A minibinder against glutathione gamma-glutamylcysteinyltransferase from Cyanophyceae

The binder covers a mixed surface on glutathione gamma-glutamylcysteinyltransferase from Cyanophyceae. Helices of the target supply hydrophobic side chains, several aspartates and a lysine, while a loop presents proline, isoleucine and arginine in a row. The 66-residue minibinder meets this surface mainly with its second and third helices.

Target sequence: MKDFDNIQLAEFQQPIRCCNVTALAYAMTSLGFTATVDDIFYVTKLPIASVLDDGMTLAETYDTCVKYVENANLPLTVNLEYFDNPSMTMEKFTDIVEKAVVDANDIHILNFNTKIAHNNPNLEGGHFSLLADYNPSSQEIMIADTNPKRYTRFWKCPIDRMYKACVDKDSACDRSRGMIILQKASLN

Starting binder sequence: SSLREQLKARAEEVMAQQDLAEMTVRKLYELIQNTVEEYNFNAEEEEIAASFFLKYFRKFEEAEAQ

Predicted complex (target, then binder):
Amino acid sequence: MKDFDNIQLAEFQQPIRCCNVTALAYAMTSLGFTATVDDIFYVTKLPIASVLDDGMTLAETYDTCVKYVENANLPLTVNLEYFDNPSMTMEKFTDIVEKAVVDANDIHILNFNTKIAHNNPNLEGGHFSLLADYNPSSQEIMIADTNPKRYTRFWKCPIDRMYKACVDKDSACDRSRGMIILQKASLN
Amino acid sequence: SSLREQLKARAEEVMAQQDLAEMTVRKLYELIQNTVEEYNFNAEEEEIAASFFLKYFRKFEEAEAQ
């Protein structure tokens, strides 16, 4: 399981709509480049209230990540994967997860439908959180959540259910959800 | 006045005391949490209060962008 320390609790006690930027800060900090939510807003020049009030799509969150990595001159590669991409099969996703959870230089931020991921009809909307672990015997992933106040800090989800939660269409942009992948550049 | 009107009025009162040009996400979160604790708001009331804090600050941000 990847080490997601208490930076989230100290940095992110805001009640709403900051899960995506918090996930970015967590991912960068986990890769050794300490970043706060406020660092990301400042460096990328995001307006605070409108972003928190309106939210951001997966694509907008990816663009923010790229802008931060460029402006902070970080040795990170940033990729975006949509689950409506025909090549993103359940088998492909499982292979990605198996490789990612054992690679300290590879952080995946998942964007998913909360109702589907938690199997809870009372939940609404999308969420961003980090892939922490995978148990192939139980076929369950572990999520390190950006909002422990509402969810547990670490929670398990059948990988096929997470896949379905990421395939789910995001009404804000008429596409599936997906993931943002941050990878620390190999040896220079 | 309704609970919604009370939450709006308190958020406006708190935000009117702030230096909005120096606002950060951390500070905004702290203001919301302090208000929640001061008035003993439940989770639903907290969400409503947060929205009024954001709406107030958004007016400032949009005016600065003009």
């Amino acid at each position: 399981m990847k080490d997601f320390d208490n930076i989230q609790l100290a940095e992110f006690q805001q009640p709403i709509r900051c899960c995506n930027v918090t996930a970015l800060a967590y991912a960068m900090t986990s890769l050794g480049f300490t970043a706060t939510v406020d660092d990301i807003f400042y460096v990328t020049k995001l307006p605070i209230a409108s972003v928190l009030d309106d939210g951001m799509t997966l694509a907008e969150t990816y663009d923010t990540c790229v802008k931060y990595v460029e402006n902070a001159n970080l040795p990170l590669t940033v990729n975006l994967e949509y689950f409506d991409n025909p090549s993103m099969t359940m088998e492909k996703f499982t292979d990605i997860v198996e490789k990612a959870v054992v690679d300290a230089n590879d952080i995946h931020i998942l964007n998913f439908n909360t109702k589907i991921a938690h199997n809870n009809p009372n939940l609404e909307g999308g969420h961003f959180s980090l892939l922490a672990d995978y148990n192939p015997s139980s076929q369950e992933i572990m999520i390190a959540d950006t909002n422990p106040k509402r969810y547990t800090r670490f929670w398990k989800c059948p990988i096929d259910r997470m896949y379905k939660a990421c395939v789910d269409k995001d009404s804000a942009c008429d596409r599936s959800r997906g993931m943002i992948i941050l990878q620390k550049a190999s040896l220079n | 006045s309704s609970l919604r009107e009370q939450l709006k009025a308190r958020a406006e009162e708190v935000m009117a005391q702030q230096d909005l040009a120096e606002m950060t996400v951390r500070k905004l979160y702290e203001l919301i949490q302090n208000t929640v604790e001061e008035y003993n708001f439940n989770a639903e009331e907290e969400e409503i209060a947060a929205s009024f804090f954001l709406k107030y600050f958004r007016k400032f941000e949009e005016a600065e962008a003009q």

Every structure and binding outcome here is predicted, and none is measured. Each step makes its replacements in the current lead, the best binder so far, and is compared with it.

Q: Step 1 makes Q33I/E61Q in the starting design. Binder Q33, in the second helix, hydrogen-bonds to target K149. Binder E61, in the third, rests against target P47, I48 and A49 and hydrogen-bonds to the backbone of I48, A49 and S50. How does the pair fare?

A: It ranks far worse, and the prediction cannot place the binder reliably. Isoleucine cannot hydrogen-bond to the lysine, and glutamine may hold backbone NH groups less well than a carboxylate does. Either change, or both, could be responsible.

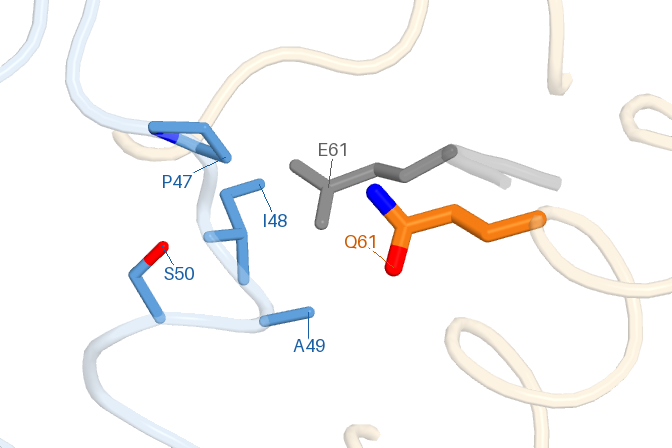
E61Q is shown with the old side chain in gray, the new one in orange, and target P47, I48, A49 and S50 in blue. Here and below, any dashes link polar atoms that lie close in one sampled model; the text follows the consensus of the predictions, so the two can differ.

Q: Step 2 is R26T, early in the second helix, where the arginine has a backbone hydrogen bond to target D38. What does threonine do?

A: It comes out ahead in the prediction, and R26T is carried forward. The backbone bond stays, and threonine adds its own hydrogen bond to D38. Its short side chain probably holds the hydroxyl conveniently near the carboxylate.

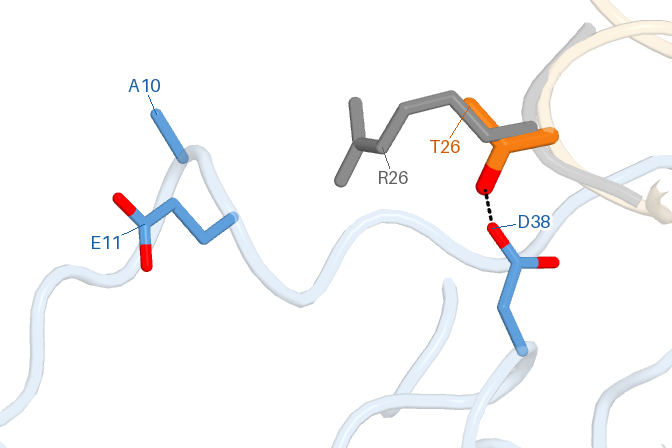
R26T is shown with target A10, E11 and D38.

Q: Step 3 is T24I, in the loop just before that helix. The threonine only grazes target D38 and I48. How does isoleucine compare?

A: It scores far below the current lead. The binder adopts a different pose, in which I24 has no lasting contact with the target. The old contacts seem too light to explain this. Threonine often caps the start of a helix, so it may help position the binder residues that follow.

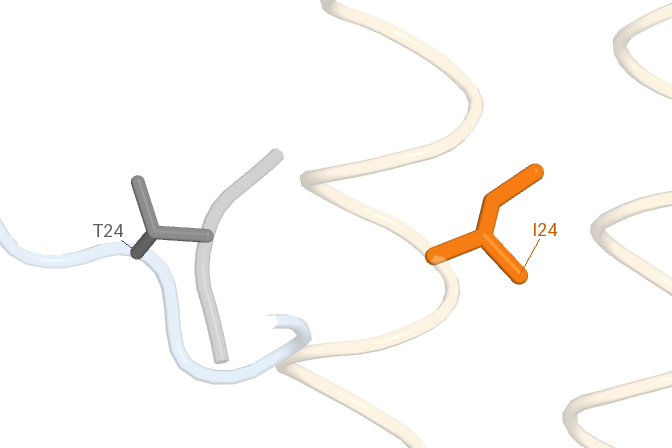
T24I is shown with the old binder laid onto the new pose and no target residue near enough to draw.

Q: Step 4 is E61K alone. The glutamate lies against target P47, I48 and A49 and hydrogen-bonds to the backbone of the latter two. What follows?

A: The variant is predicted to bind far worse, with no dependable placement on the target. This particular lead may rely on the glutamate's hydrogen bonds, or lysine may fit the site poorly.

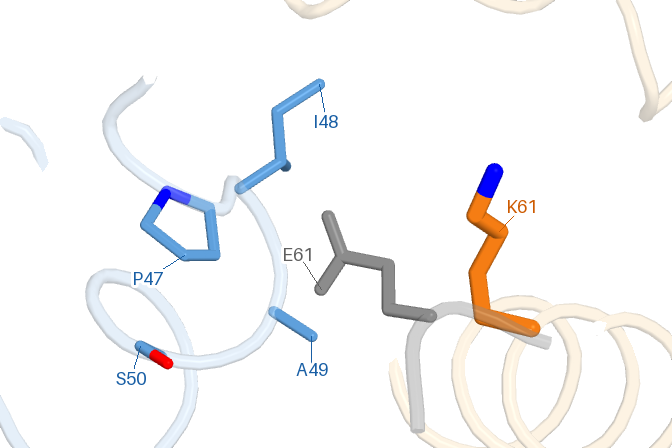
E61K is shown with target P47, I48, A49 and S50.

Q: Step 5 is V25K, in the second helix. The valine nestles among target P15, V37, F41 and I48 and has a backbone hydrogen bond to D38. Where does lysine rank?

A: It ranks far worse, and no trustworthy pose emerges. The likely cause is that a long, charged side chain is costly to bury in a hydrophobic patch that suits compact valine.

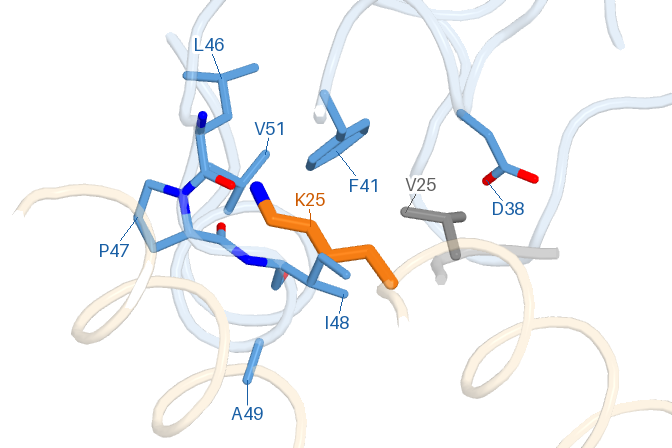
V25K is shown laid onto the earlier design's pose, with target residues including D38, F41 and I48.

Q: Step 6 is I32A, which shortens a second-helix side chain that only brushes target I16. What is the effect?

A: The variant comes out behind in the prediction. Binder A32 makes no persistent contact, and although binder V25 now reaches target L52, binder S51 and L54 both lose hold of target R17. The isoleucine may support the arrangement of the binder's helices more than its light contact suggests.

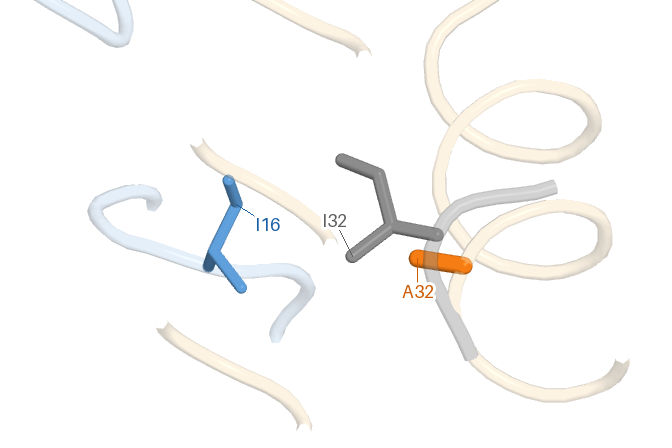
I32A is shown with target I16.

Q: Step 7 is Y29D, in the second helix, where the tyrosine leans on target P15 and I16. How does a small acid fare in place of the ring?

A: It scores above the current lead, so Y29D joins R26T. The aspartate still touches P15 and now hydrogen-bonds to the backbone of I16. This target loop seems to gain more from a polar partner for its backbone than from aromatic cover.

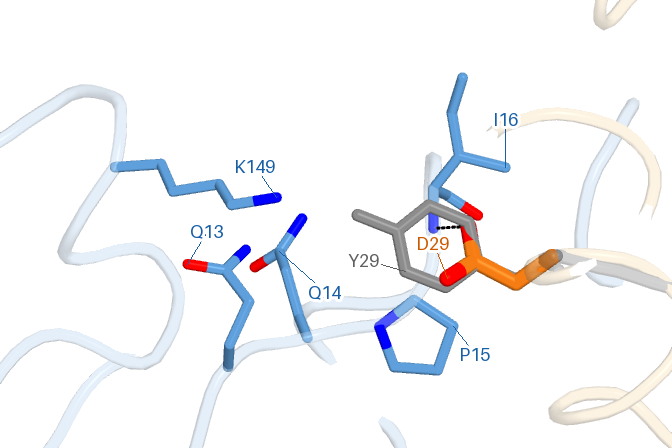
Y29D is shown with target Q13, Q14, P15, I16 and K149.

Q: Step 8 is F41L/L54I. The binder's own F41 sits in a loop with no regular target contact, while its L54, in the third helix, meets target R17, A49 and L52. What is the result?

A: The pair is predicted to bind better, and both replacements enter the current lead. Binder L41 stays off the interface, and I54 keeps the leucine's partners while adding target D53. Binder K55 gains a salt bridge to D53, binder R58 settles against it, and binder E61 hydrogen-bonds to the backbone of target S50. The third helix may sit more snugly, but neither replacement can be credited alone.

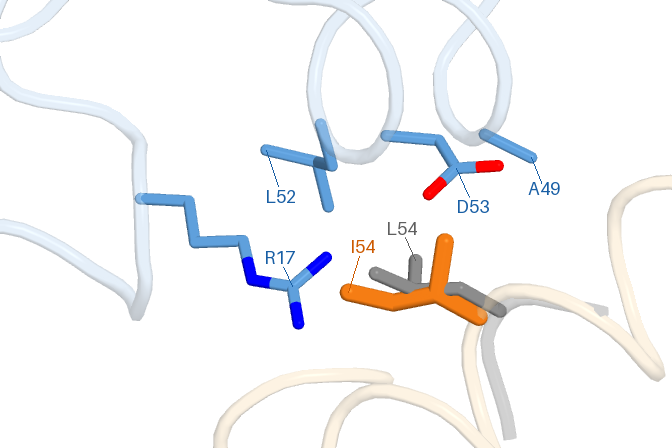
L54I is shown with target R17, A49, L52 and D53.

Q: Step 9 is E47D, in the third helix, where the glutamate forms a salt bridge with target R17. How does the shorter acid do?

A: It ranks about level and is not kept. Aspartate preserves the salt bridge and adds a backbone hydrogen bond to R17, while binder Q33 loses its bond to target K149 and binder R58 its packing against target D53. The charge pairing probably matters more than side-chain length.

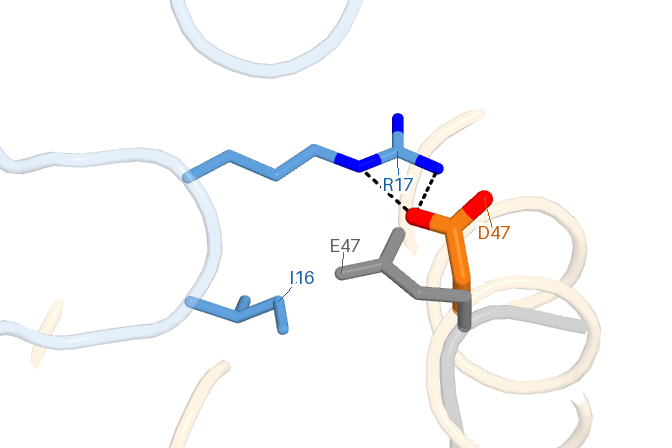
E47D is shown with target I16 and R17.

Q: Step 10 is S51D, a turn further along, where the serine hydrogen-bonds to target R17. What does a negative charge do here?

A: The design scores about the same, and serine stays. The aspartate forms a salt bridge with R17 but also lies near target D53, so attraction and repulsion plausibly cancel.

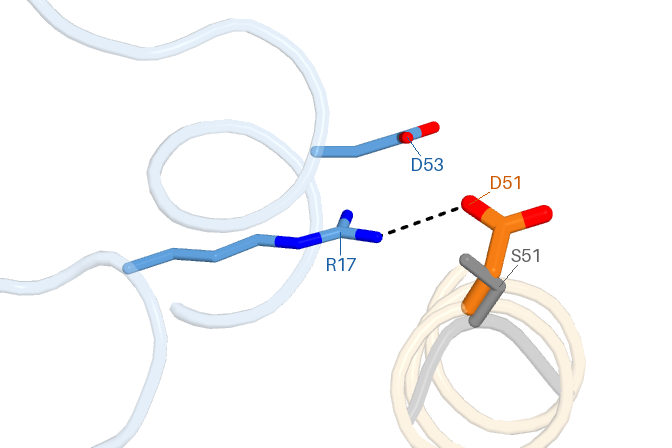
S51D is shown with target R17 and D53.

Q: Step 11 is A50L, enlarging a third-helix residue that sits against target I16. How does it rank?

A: It ranks worse than the current lead. Leucine touches both I16 and R17, but binder Q33 and S51 lose their hydrogen bonds to target K149 and R17 respectively, and binder E46 comes away from target I16. The extra bulk probably nudges these neighbours out of place.

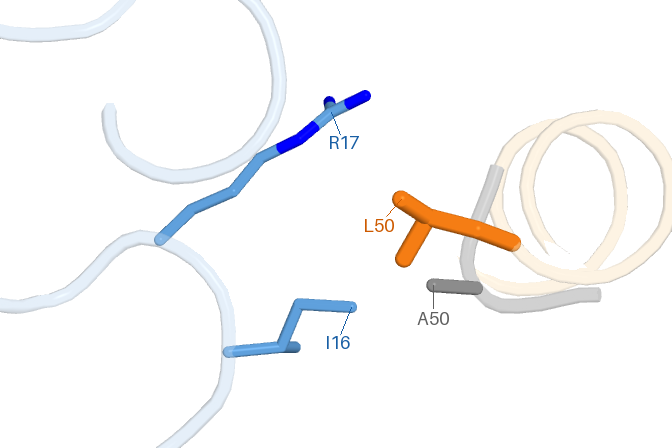
A50L is shown with target I16 and R17.

Q: Step 12 is R58K. This third-helix arginine lies along target A49, S50 and D53 and forms salt bridges with D53 and D54. How does lysine compare?

A: The two come out about even in the prediction, and arginine remains. Lysine loses the S50 contact but keeps the rest, salt bridges included, which suggests that either positive side chain serves this acidic patch.

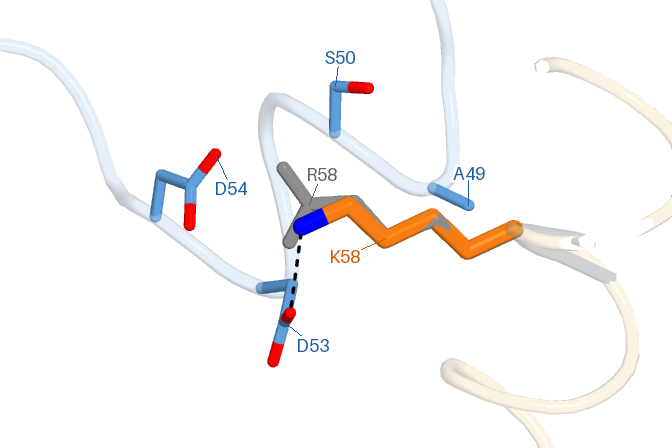
R58K is shown with target A49, S50, D53 and D54.

Q: Step 13 is E61R. The glutamate now contacts target P47, I48 and A49, with hydrogen bonds to the backbone of I48, A49 and S50 and to the S50 side chain. What happens with arginine?

A: The variant is predicted to bind about as well, and the current lead stands. Arginine merely skims A49, binder T24 loses contact with target D38, and binder I54 with target A49. The contacts do not explain this tolerance. The replacements adopted since step 4 may make the glutamate less necessary, or arginine may be accommodated better than lysine.

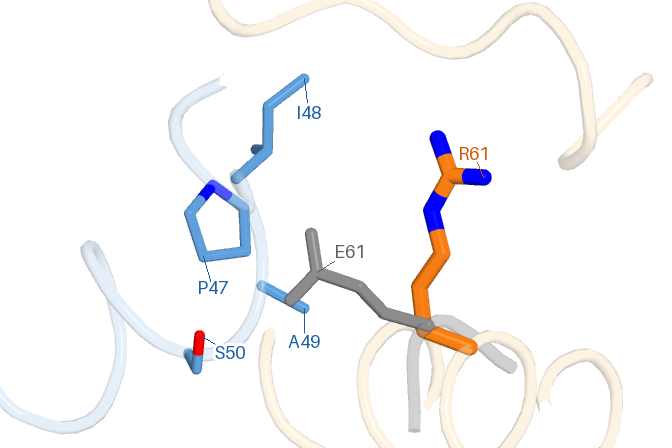
E61R is shown with target P47, I48, A49 and S50.

Q: Step 14 is F57L, in the third helix, where the ring covers target I48 and A49. Where does leucine come out?

A: It scores on a par with the current lead and is not adopted. Leucine covers the same residues, so hydrophobic contact appears sufficient without an aromatic ring.

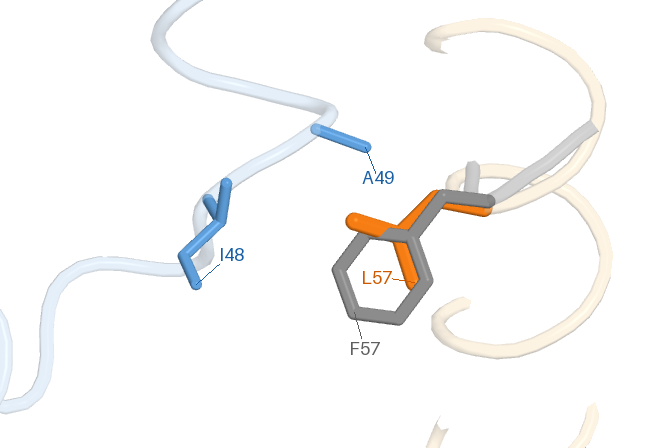
F57L is shown with target I48 and A49.

Q: Step 15 is E46I. This third-helix glutamate rests on target I16 and forms a salt bridge with target K149. What does isoleucine bring?

A: The ranking is essentially unchanged, and glutamate stays. Isoleucine hardly reaches I16, and both the salt bridge and the bond from binder Q33 to K149 disappear. Binder I32 now presses on target I16, which may compensate, or the K149 contacts may simply contribute little.

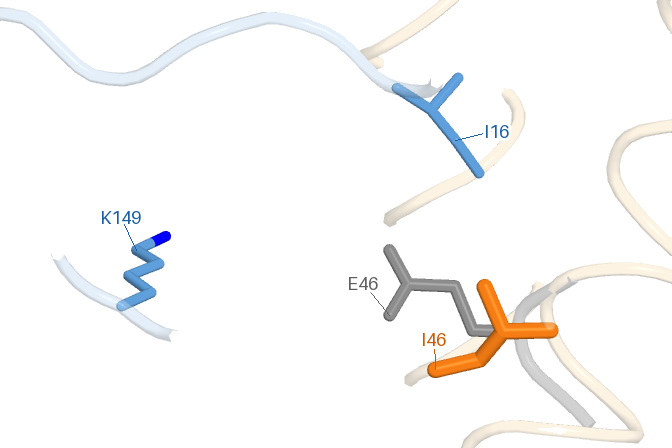
E46I is shown with target I16 and K149.

The best design overall is the one from step 8. It carries R26T/Y29D/F41L/L54I, ranks far better than the start and has a confidently predicted interface.

Final binder sequence: SSLREQLKARAEEVMAQQDLAEMTVTKLDELIQNTVEEYNLNAEEEEIAASFFIKYFRKFEEAEAQ

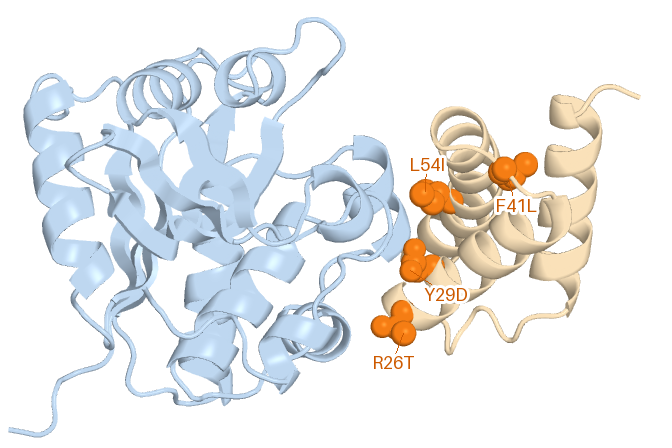
The whole final complex is shown with the target in pale blue, the binder in pale orange and the side chains that differ from the start as orange spheres.

Around the binder's second helix, the predictions favor a compact hydrophobic residue at 25 for the patch formed by target P15, V37, F41 and I48. They also favor short polar side chains nearby: threonine at 26 for target D38 and aspartate at 29 for the backbone of target I16. Binder T24 and I32 are worth keeping despite their light contacts.

Along the third helix, they favor a small residue at 50 against target I16, an acid at 47 and a polar residue at 51 for target R17, and hydrophobic residues at 54 and 57 around target A49. Isoleucine at 54 is supported only together with L41 in the binder. Positive side chains at 55 and 58 suit the acidic patch at target D53 and D54. Glutamate is the safest choice at 61, facing the target backbone from I48 to S50, although the best design tolerates arginine. The predictions argue against lysine at 25 or 61, isoleucine at 24, alanine at 32, leucine's bulk at 50 and the pair Q33I/E61Q.